# Designing a minibinder for a Campylobacterales HTH HARE-type domain-containing protein

Target sequence: MNKVIKIAKEILEKEQRPLNPSQMYKIAENLGLTEELNFKGKTPWATFGAYIYMDLKNNSDTIFKKVQERPILIMLKDQHFNIKAKIQASKNSKTSNNDSQTTKFNEGDLHCILAYFINSNPNFNALPKTINHRKGPKNDKGFNKWLYPDMVAVSFEEFNSDTTYKFLEKFKNFPIKIYSFELKIKLTVSDFRKCYFQAVSNSSWANEGYLVALDIDESDEELIELITKTALSFGIGVLSLDSENIEQSKIIAPAKFKEILDFNLVDELSYKNEDFKNFIKTINDYDVKNETRYKNEFDEICDGEEINRHMLEKKIKKDLK

Starting binder: VKKFTGNSPGDRLERLREARRALREAPEVVPQNHQAVRDGDQALIERLTPEFAYLIDRAVAAQ

Modelled complex:
């Protein structure tokens, strides 16, 4: 059996739902299964997909079947699955809006865009760090999304006077804000409640927590009302990233500021995840007079030309030329 | 969810009481979810999700 076909079989058996080949590749990559494939092109997921489509087309003994055309979904021939009920559930409840759409990018492609925005925008002016869930214990991989945000950030308030800094130091008043961000490709009425619960769960420990999505549809009055009223009640803010002009990104609903961190949860997260631990450690050691010393401890921030090129390359932004 | 759709002072008061009850219950759901994550209790995580979604709906309806 071809290595691609074997991996695809394993993913479909594990997931127990119809997938397209790009989704299979992403899941396999997250599990470390793609290392043995040794694909050399710039688009290994496309190469992976080509093997599966060729098998469907040319192999009379294929283990795969196509169960939907729009979008294309594939499963094992010997799997029994109520495709109508599952597809309807996927559309109506926990929407996996990031994988079933026409988009050619994934959630990870948005991290540098968010980092750029929160670093440059006056409402945040913060130093971001991506939290890699895959570096935690393997047994917790499926559950880490409930404890760890996608990105954390810190801002250090600046003052003109050394007297003010000495005053704050003497009274142990730390002029910092810690932010926590949960990132989604898309946000709709049908998936908002689960996405928001995830953000409440993994971001309420911080001074400000945000649920972030690309191009939140402000013309959807039901969605905007739901967002605004929920954020008012539960305190997690909502941020819309603008795919055409990142500088036009905006806070749809503000976060409620929490003066006191959840230090017990911070301690637990630091113990269990190296990226989170290093974030806290870097804050402890941070010296505003030696900022370049900590440059490598935070996410690298692209300049505006690099971000625009990234957005065009990933087809996040429309290429008008 | 009880729906108090009238605008009488009594109906408005009942919506406010329901919203306050929902907001008091929400802080309890989050620690339970964290503990379910620590325990690897996927079934409990899945039950807590619609429970929190319901609390969202109650809080929104009261506004």
């Amino acid at each position: 059996m071809n290595k691609v076909i074997k991996i695809a079989k394993e993913i479909l058996e594990k997931e127990q739902r119809p997938l397209n080949p790009s989704q299979m590749y992403k899941i396999a990559e997250n599990l470390g299964l793609t290392e043995e494939l040794n694909f050399k092109g710039k688009t290994p997921w496309a190469t992976f997909g080509a093997y599966i489509y060729m098998d469907l087309k040319n192999n009379s003994d294929t283990i795969f079947k196509k169960v939907q055309e729009r979008p294309i979904l594939i499963m094992l021939k010997d799997q029994h699955f109520n495709i109508k009920a599952k597809i309807q559930a996927s559309k109506n409840s926990k929407t996996s809006n990031n994988d079933s759409q026409t988009t050619k990018f994934n959630e990870g492609d948005l991290h540098c865009i968010l980092a750029y925005f929160i670093n440059s925008n006056p409402n945040f002016n913060a130093l971001p760090k991506t939290i890699n869930h895959r570096k935690g214990p393997k047994n917790d991989k499926g559950f880490n999304k409930w404890l760890y945000p996608d990105m954390v950030a810190v801002s250090f308030e600046e003052f003109n006077s050394d007297t003010t800094y000495k005053f704050l130091e003497k009274f142990k008043n730390f002029p910092i804000k810690i932010y926590s961000f949960e990132l989604k490709i898309k946000l709709t009425v049908s998936d908002f409640r689960k996405c928001y619960f995830q953000a409440v769960s993994n971001s309420s420990w911080a001074n400000e927590g945000y649920l972030v999505a690309l191009d939140i549809d402000e013309s959807d009055e039901e969605l905007i009302e739901l967002i605004t009223k929920t954020a008012l009640s539960f305190g997690i803010g909502v941020l819309s990233l603008d795919s055409e002009n990142i500088e036009q990104s905006k806070i749809i609903a503000p976060a409620k500021f929490k003066e006191i961190l959840d230090f017990n949860l911070v301690d637990e997260l630091s113990y269990k995840n190296e990226d989170f631990k290093n974030f806290i450690k870097t804050i402890n050691d941070y010296d505003v007079k030696n900022e370049t010393r900590y440059k490598n401890e935070f996410d690298e921030i692209c300049d505006g030309e690099e971000i625009n090129r990234h957005m065009l390359e990933k087809k996040i932004k429309k290429d008008l030329k | 969810v009880k729906k108090f759709t009238g605008n009488s002072p009594g109906d408005r008061l009942e919506r406010l009481r329901e919203a306050r009850r929902a907001l008091r219950e929400a802080p309890e759901v989050v620690p339970q979810n964290h503990q379910a994550v620590r325990d690897g209790d996927q079934a409990l995580i899945e039950r807590l999700t619609p429970e929190f979604a319901y609390l969202i709906d109650r809080a929104v309806a009261a506004q």

All structures here are computed, and every effect on binding is a prediction drawn from them rather than a measurement.

## Round 1: arginine 17 to glutamate, glutamine 42 to arginine

What happens when the binder takes one charged replacement in each helix?

Prediction: The pair is harmless, and the starting design remains the running best. Binder position 17 has no steady target contact with either charge. Arg42 lies against target Phe143 as Gln42 does, probably because both have a stretch of hydrocarbon to offer the ring.

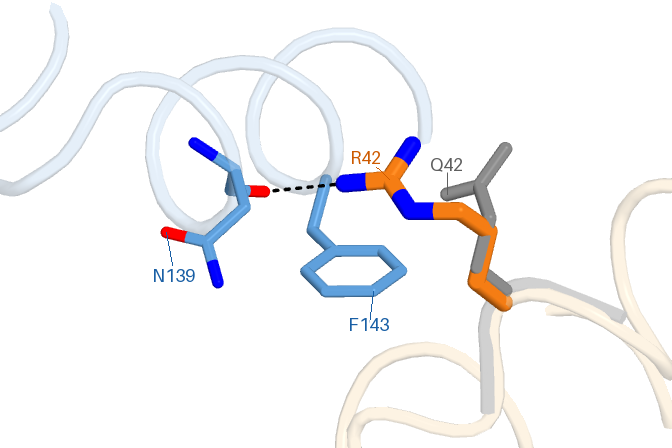
Glutamine 42 to arginine near target Asn139 and Phe143, with the old side chain gray, the new one orange and target residues blue. These views use one predicted model apiece and draw its polar contacts as dashes; a bond that most other predictions lack is treated as absent in the text.

## Round 2: glycine 40 to glutamine, threonine 49 to proline

How do replacements in the loop and second helix fare?

Prediction: They are very harmful, leaving no reliable docked structure. Binder Gly40 only grazes target Phe143, while Thr49 rests on target Lys194 and Phe197. Proline may disrupt the helix, or the loop may need glycine's flexibility.

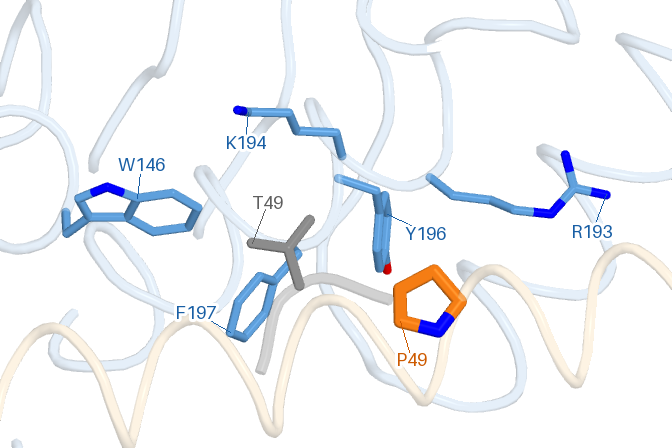
Threonine 49 to proline, overlaid on the earlier pose, near target Lys194 and Phe197.

## Round 3: arginine 21 to glutamate, glutamine 42 to arginine

Does this combination of charges matter?

Prediction: It is harmless but brings no gain, so it is dropped. Neither residue at binder position 21 steadily touches the target, and Arg42 again preserves the contact with target Phe143.

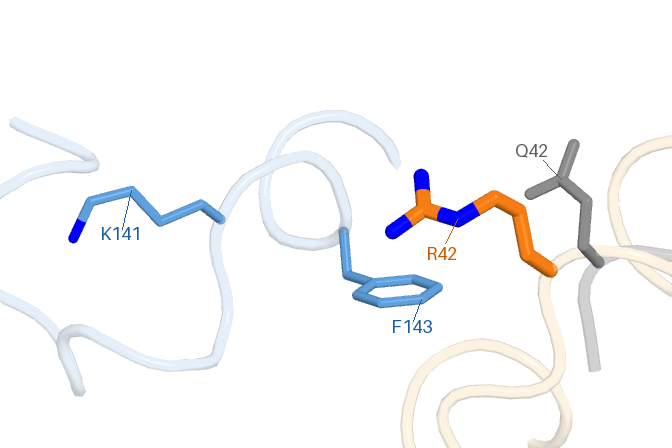
Glutamine 42 to arginine near target Lys141 and Phe143, with the old binder overlaid on the new pose.

## Round 4: asparagine 33 to glycine, valine 37 to alanine, alanine 59 to phenylalanine

What comes of shrinking two side chains and enlarging another?

Prediction: Together they do severe harm, and placement becomes uncertain. In the running best, Asn33 touches target Phe197 and hydrogen-bonds to Ser201, while binder Val37 nestles against target Phe143, Trp146 and Leu147. Trimming both plausibly empties that patch. Phenylalanine might also crowd target Phe234, which binder Ala59 already reaches.

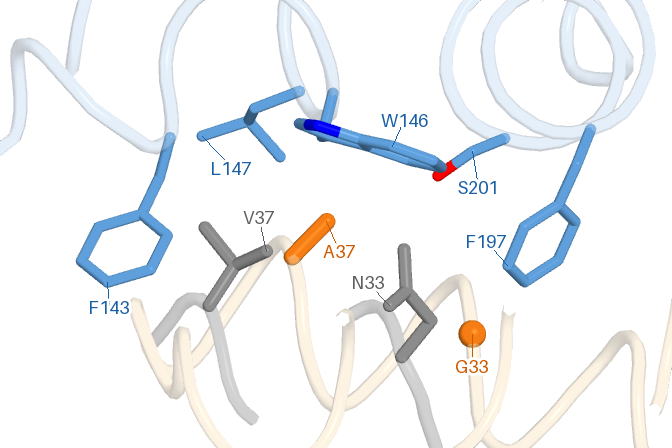
Valine 37 to alanine and asparagine 33 to glycine near target Phe143, Trp146, Leu147, Phe197 and Ser201.

## Round 5: glutamine 42 to arginine, leucine 55 to aspartate

How does the second helix take two new charges?

Prediction: The effect is strongly harmful, with no dependable binding arrangement. Arg42 is tolerated in earlier rounds, so suspicion falls on Asp55. Binder Leu55 merely brushes target Phe234, but aspartate puts a charge near that nonpolar ring and tends to weaken helices.

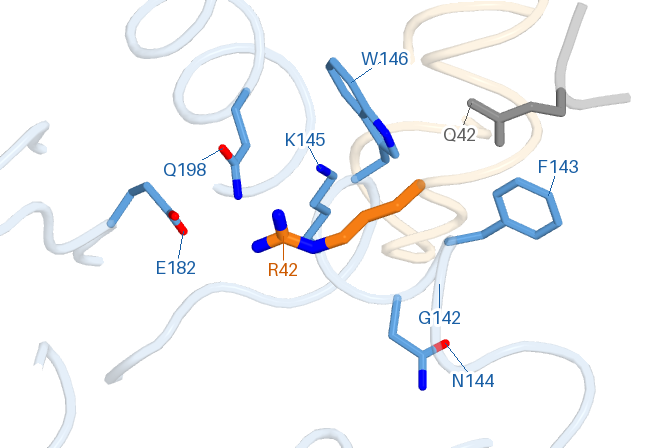
Glutamine 42 to arginine, overlaid on the earlier pose, near target Phe143 and Trp146.

## Round 6: alanine 22 to valine, glutamine 42 to arginine

What does a branched residue in the first helix do alongside Arg42?

Prediction: This pair is helpful and becomes the running best. Binder Ala22 has no steady contact, whereas the larger Val22 reaches target Phe234. Arg42 stays on target Phe143. The added nonpolar packing is the likelier source of the gain, although valine is never tried alone.

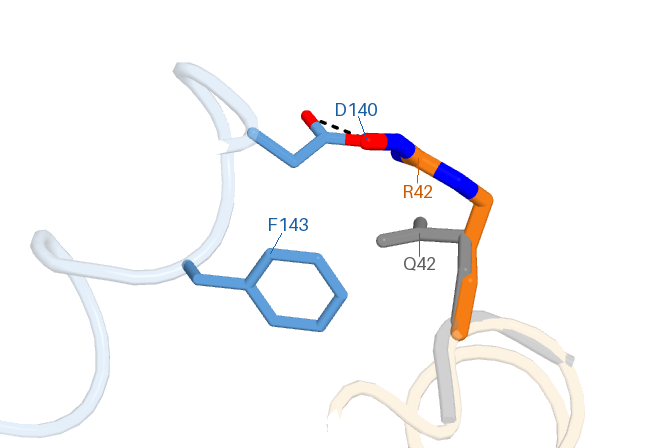
Glutamine 42 to arginine near target Asp140 and Phe143.

## Round 7: phenylalanine 52 to methionine, leucine 55 to phenylalanine

What if the aromatic ring moves one turn along the second helix?

Prediction: The move is harmful. Binder Phe52 spans target Phe197, Val200 and Phe234; Met52 loses Val200, suggesting that a slender chain fills this space less well. Phe55 hardly reaches target Phe234, just like leucine. New contacts from binder Asn33 to target Trp146 and binder His34 to target Leu265 do not compensate.

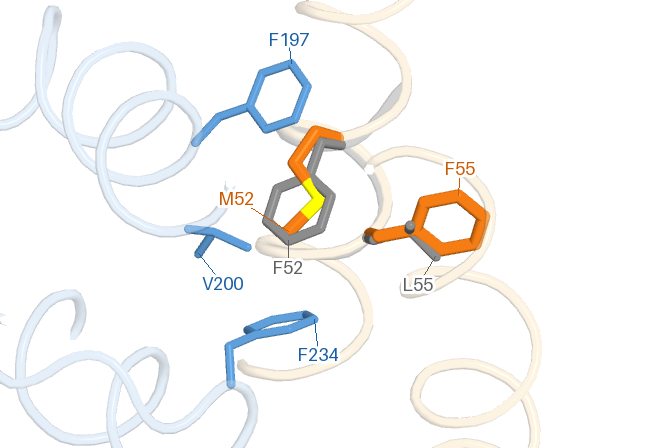
Phenylalanine 52 to methionine and leucine 55 to phenylalanine near target Phe197, Val200 and Phe234.

## Round 8: phenylalanine 52 to methionine, alanine 53 to proline

How do these neighboring replacements fare?

Prediction: They are highly harmful, and no convincing complex forms. Besides losing the Phe52 ring, the binder gains a proline where Ala53 meets target Arg193. Proline cannot donate a backbone hydrogen bond and may distort this helix.

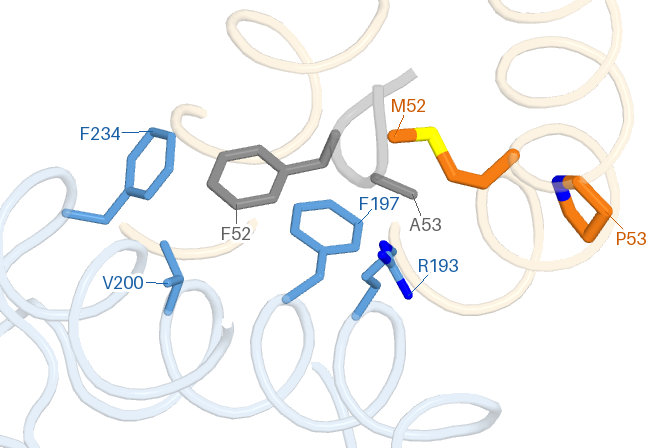
Phenylalanine 52 to methionine and alanine 53 to proline, overlaid on the earlier pose, near target Arg193, Phe197, Val200 and Phe234.

## Round 9: leucine 23 to histidine, threonine 49 to valine

What follows from making one position more polar and another less so?

Prediction: Both together are harmless, and the running best stands. Binder His23 gives up leucine's now faint contact with target Ser233. Val49, shaped much like threonine, keeps target Lys194 and Phe197 and adds Trp146, so the threonine hydroxyl seems dispensable.

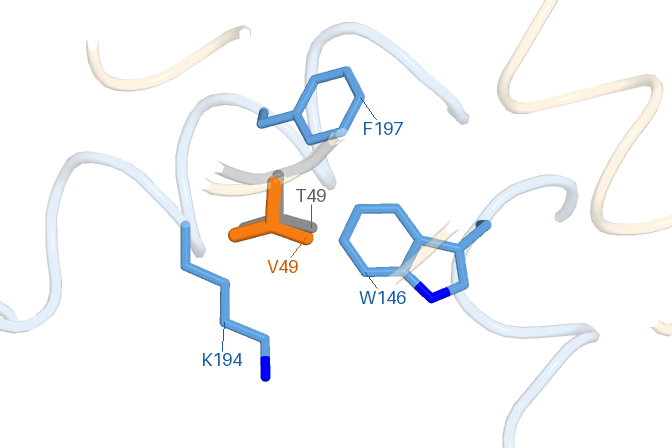
Threonine 49 to valine near target Trp146, Lys194 and Phe197.

## Round 10: phenylalanine 52 to methionine, isoleucine 56 to leucine, alanine 59 to methionine

What is the effect of three nonpolar replacements along one helix face?

Prediction: The harm is large, and the binder has no trustworthy position. All three original residues touch target Phe234, and Ile56 also fits against target Arg193, Tyr196 and Thr230. The replacements remain nonpolar, which suggests that shape matters here, though their effects cannot be separated.

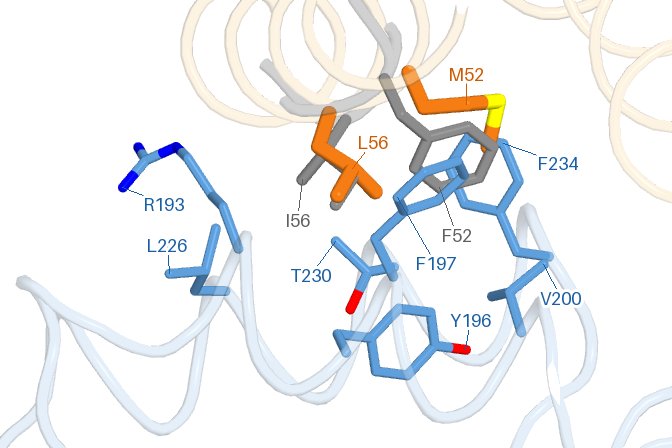
Isoleucine 56 to leucine and phenylalanine 52 to methionine near target Tyr196, Phe197, Val200 and Phe234.

## Round 11: phenylalanine 52 to tyrosine, leucine 55 to valine

What do an added hydroxyl and a shorter side chain change?

Prediction: They prove very harmful. Binder Tyr52 keeps target Phe197 but loses Val200 and Phe234, perhaps because its hydroxyl suits this nonpolar site poorly. Binder Val55 and Leu23 now rest on target Phe234, but Val22 and Ala26 leave it, and binder Leu48 loses target Phe197.

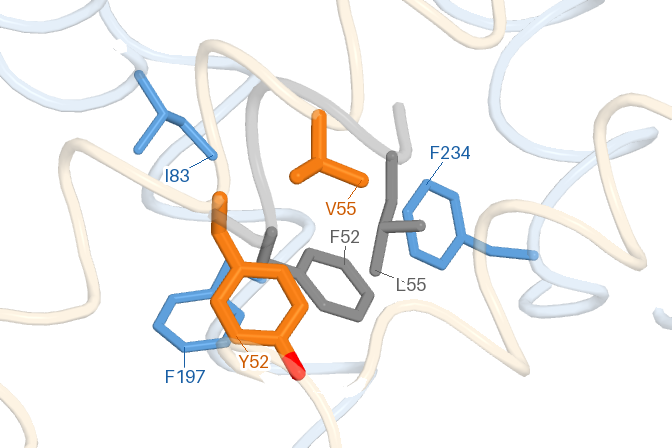
Phenylalanine 52 to tyrosine and leucine 55 to valine near target Phe197 and Phe234, with the old binder overlaid on the new pose.

## Round 12: aspartate 41 to alanine, isoleucine 45 to leucine

How does the binder respond to replacements around the start of its second helix?

Prediction: Serious harm results, with no credible docking. Binder Asp41 only skims target Phe143, while Ile45 sits against target Phe143 and Trp146. Leucine's different branching may fit those rings badly, or the aspartate may stabilize the turn into the helix.

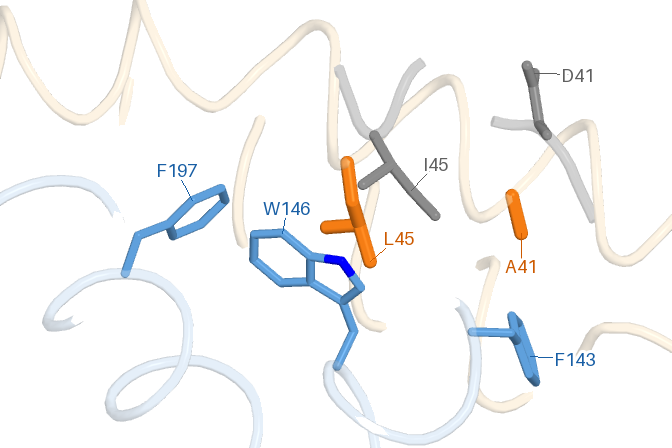
Isoleucine 45 to leucine and aspartate 41 to alanine near target Phe143, Trp146 and Phe197.

## Round 13: lysine 2 to proline, leucine 23 to glutamine, proline 27 to lysine

What do these replacements in the opening loop and first helix do?

Prediction: The trio is helpful and becomes the running best. Where Leu23 scarcely touches target Ser233, binder Gln23 hydrogen-bonds to its backbone, a plausible source of the gain. Binder positions 2 and 27 have no steady target contacts before or after, but removing a helical proline could also contribute.

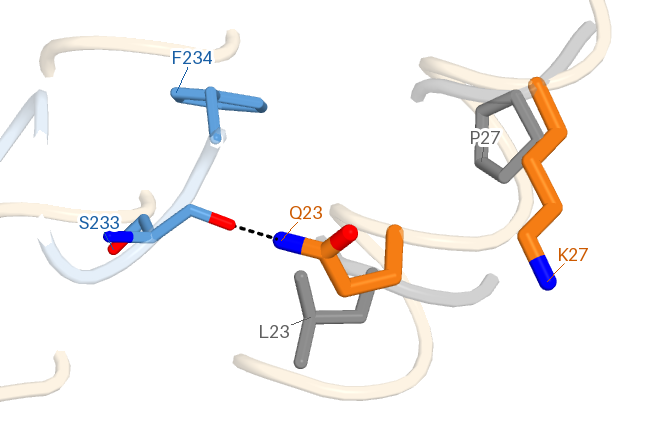
Leucine 23 to glutamine and proline 27 to lysine near target Ser233 and Phe234.

## Round 14: arginine 17 to glutamate, glutamine 23 to asparagine, asparagine 33 to leucine

How does the first helix take these three replacements?

Prediction: Overall they are harmless, and none is kept. Binder Glu17 makes no steady contact. The shorter Asn23 loses the backbone bond, only brushing target Ser233 and Phe234. Binder Leu33 trades the bond to target Ser201 for packing on Trp146 and retains Phe197. The new packing may offset the losses, or those bonds may contribute little.

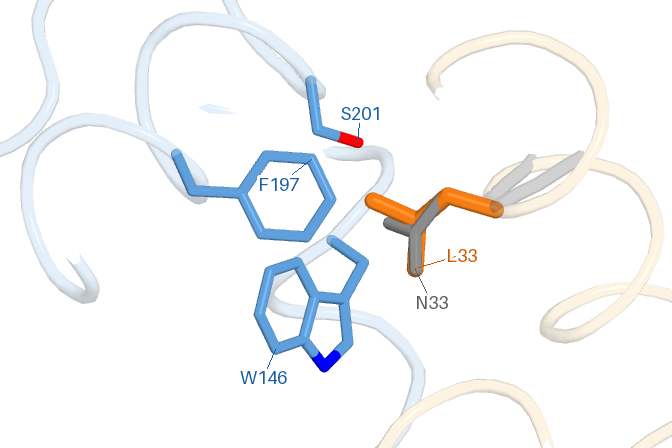
Asparagine 33 to leucine near target Trp146, Phe197 and Ser201.

## Round 15: phenylalanine 52 to leucine, aspartate 57 to serine

What happens with two smaller residues in the second helix?

Prediction: The combination is markedly harmful. Binder Leu52 touches target Trp146 and Phe197 but loses Val200 and Phe234. Ser57 offers target Arg193 a hydrogen bond in place of aspartate's salt bridge. The binder appears to shift: its Val30 and Ile56 meet target Phe197 as its Val29 and Asn33 leave. Asn33 also loses target Ser201, while binder Arg42 bonds to the backbone of target Asn139.

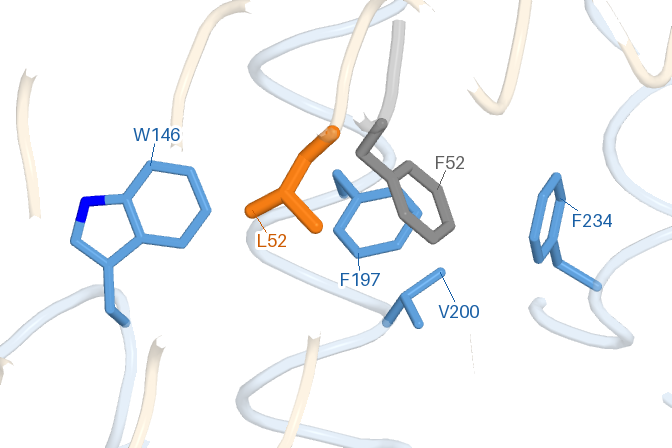
Phenylalanine 52 to leucine near target Trp146, Phe197, Val200 and Phe234.

## Round 16: glycine 40 to tryptophan, threonine 49 to alanine

How does a larger loop residue combine with a smaller helix residue?

Prediction: These replacements are very harmful. Binder Trp40 adds packing on target Lys138, Asp140 and Phe143, while Ala49 keeps target Phe197 but loses Lys194. Contacts alone do not explain so large a drop; as in round 2, the loop may need glycine.

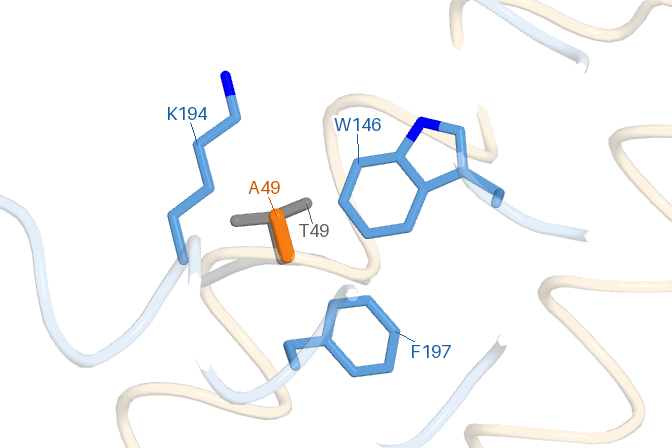
Threonine 49 to alanine near target Trp146, Lys194 and Phe197.

## What this target wants from a binder

The overall best comes from round 13, carrying Pro2, Val22, Gln23, Lys27 and Arg42. It is predicted to bind far better than the starting design, with a confidently modelled interface.

Final binder: VPKFTGNSPGDRLERLREARRVQREAKEVVPQNHQAVRDGDRALIERLTPEFAYLIDRAVAAQ

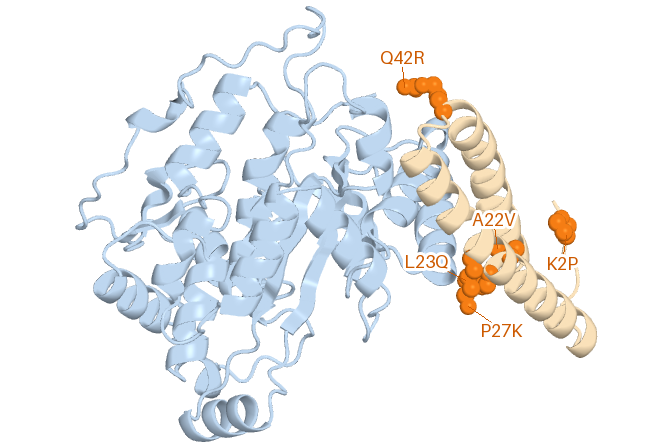
The whole final complex, with the target pale blue, the binder pale orange and side chains that differ from the start as orange spheres.

The predictions favor close nonpolar packing around the target's aromatic rings. Binder Phe52 bridges target Phe197, Val200 and Phe234, with binder Val22, Ala26, Ile56 and Ala59 also surrounding Phe234. Branched binder residues Val37 and Ile45 cover target Phe143 and Trp146. Against target Phe197, binder position 49 accepts threonine or valine, and position 33 asparagine or leucine.

The favored design also has polar partners: binder Asp57 and Arg38 form salt bridges with target Arg193 and Glu268, binder Gln23 and Gln63 hydrogen-bond to target Ser233, and binder His34 bonds to target Ser201.

The predictions argue against replacing binder Phe52 or Gly40, placing proline within the second helix, charging position 55, or reshaping positions 37, 45, 56 and 59. Each warning rests on combined replacements, so individual blame remains an inference.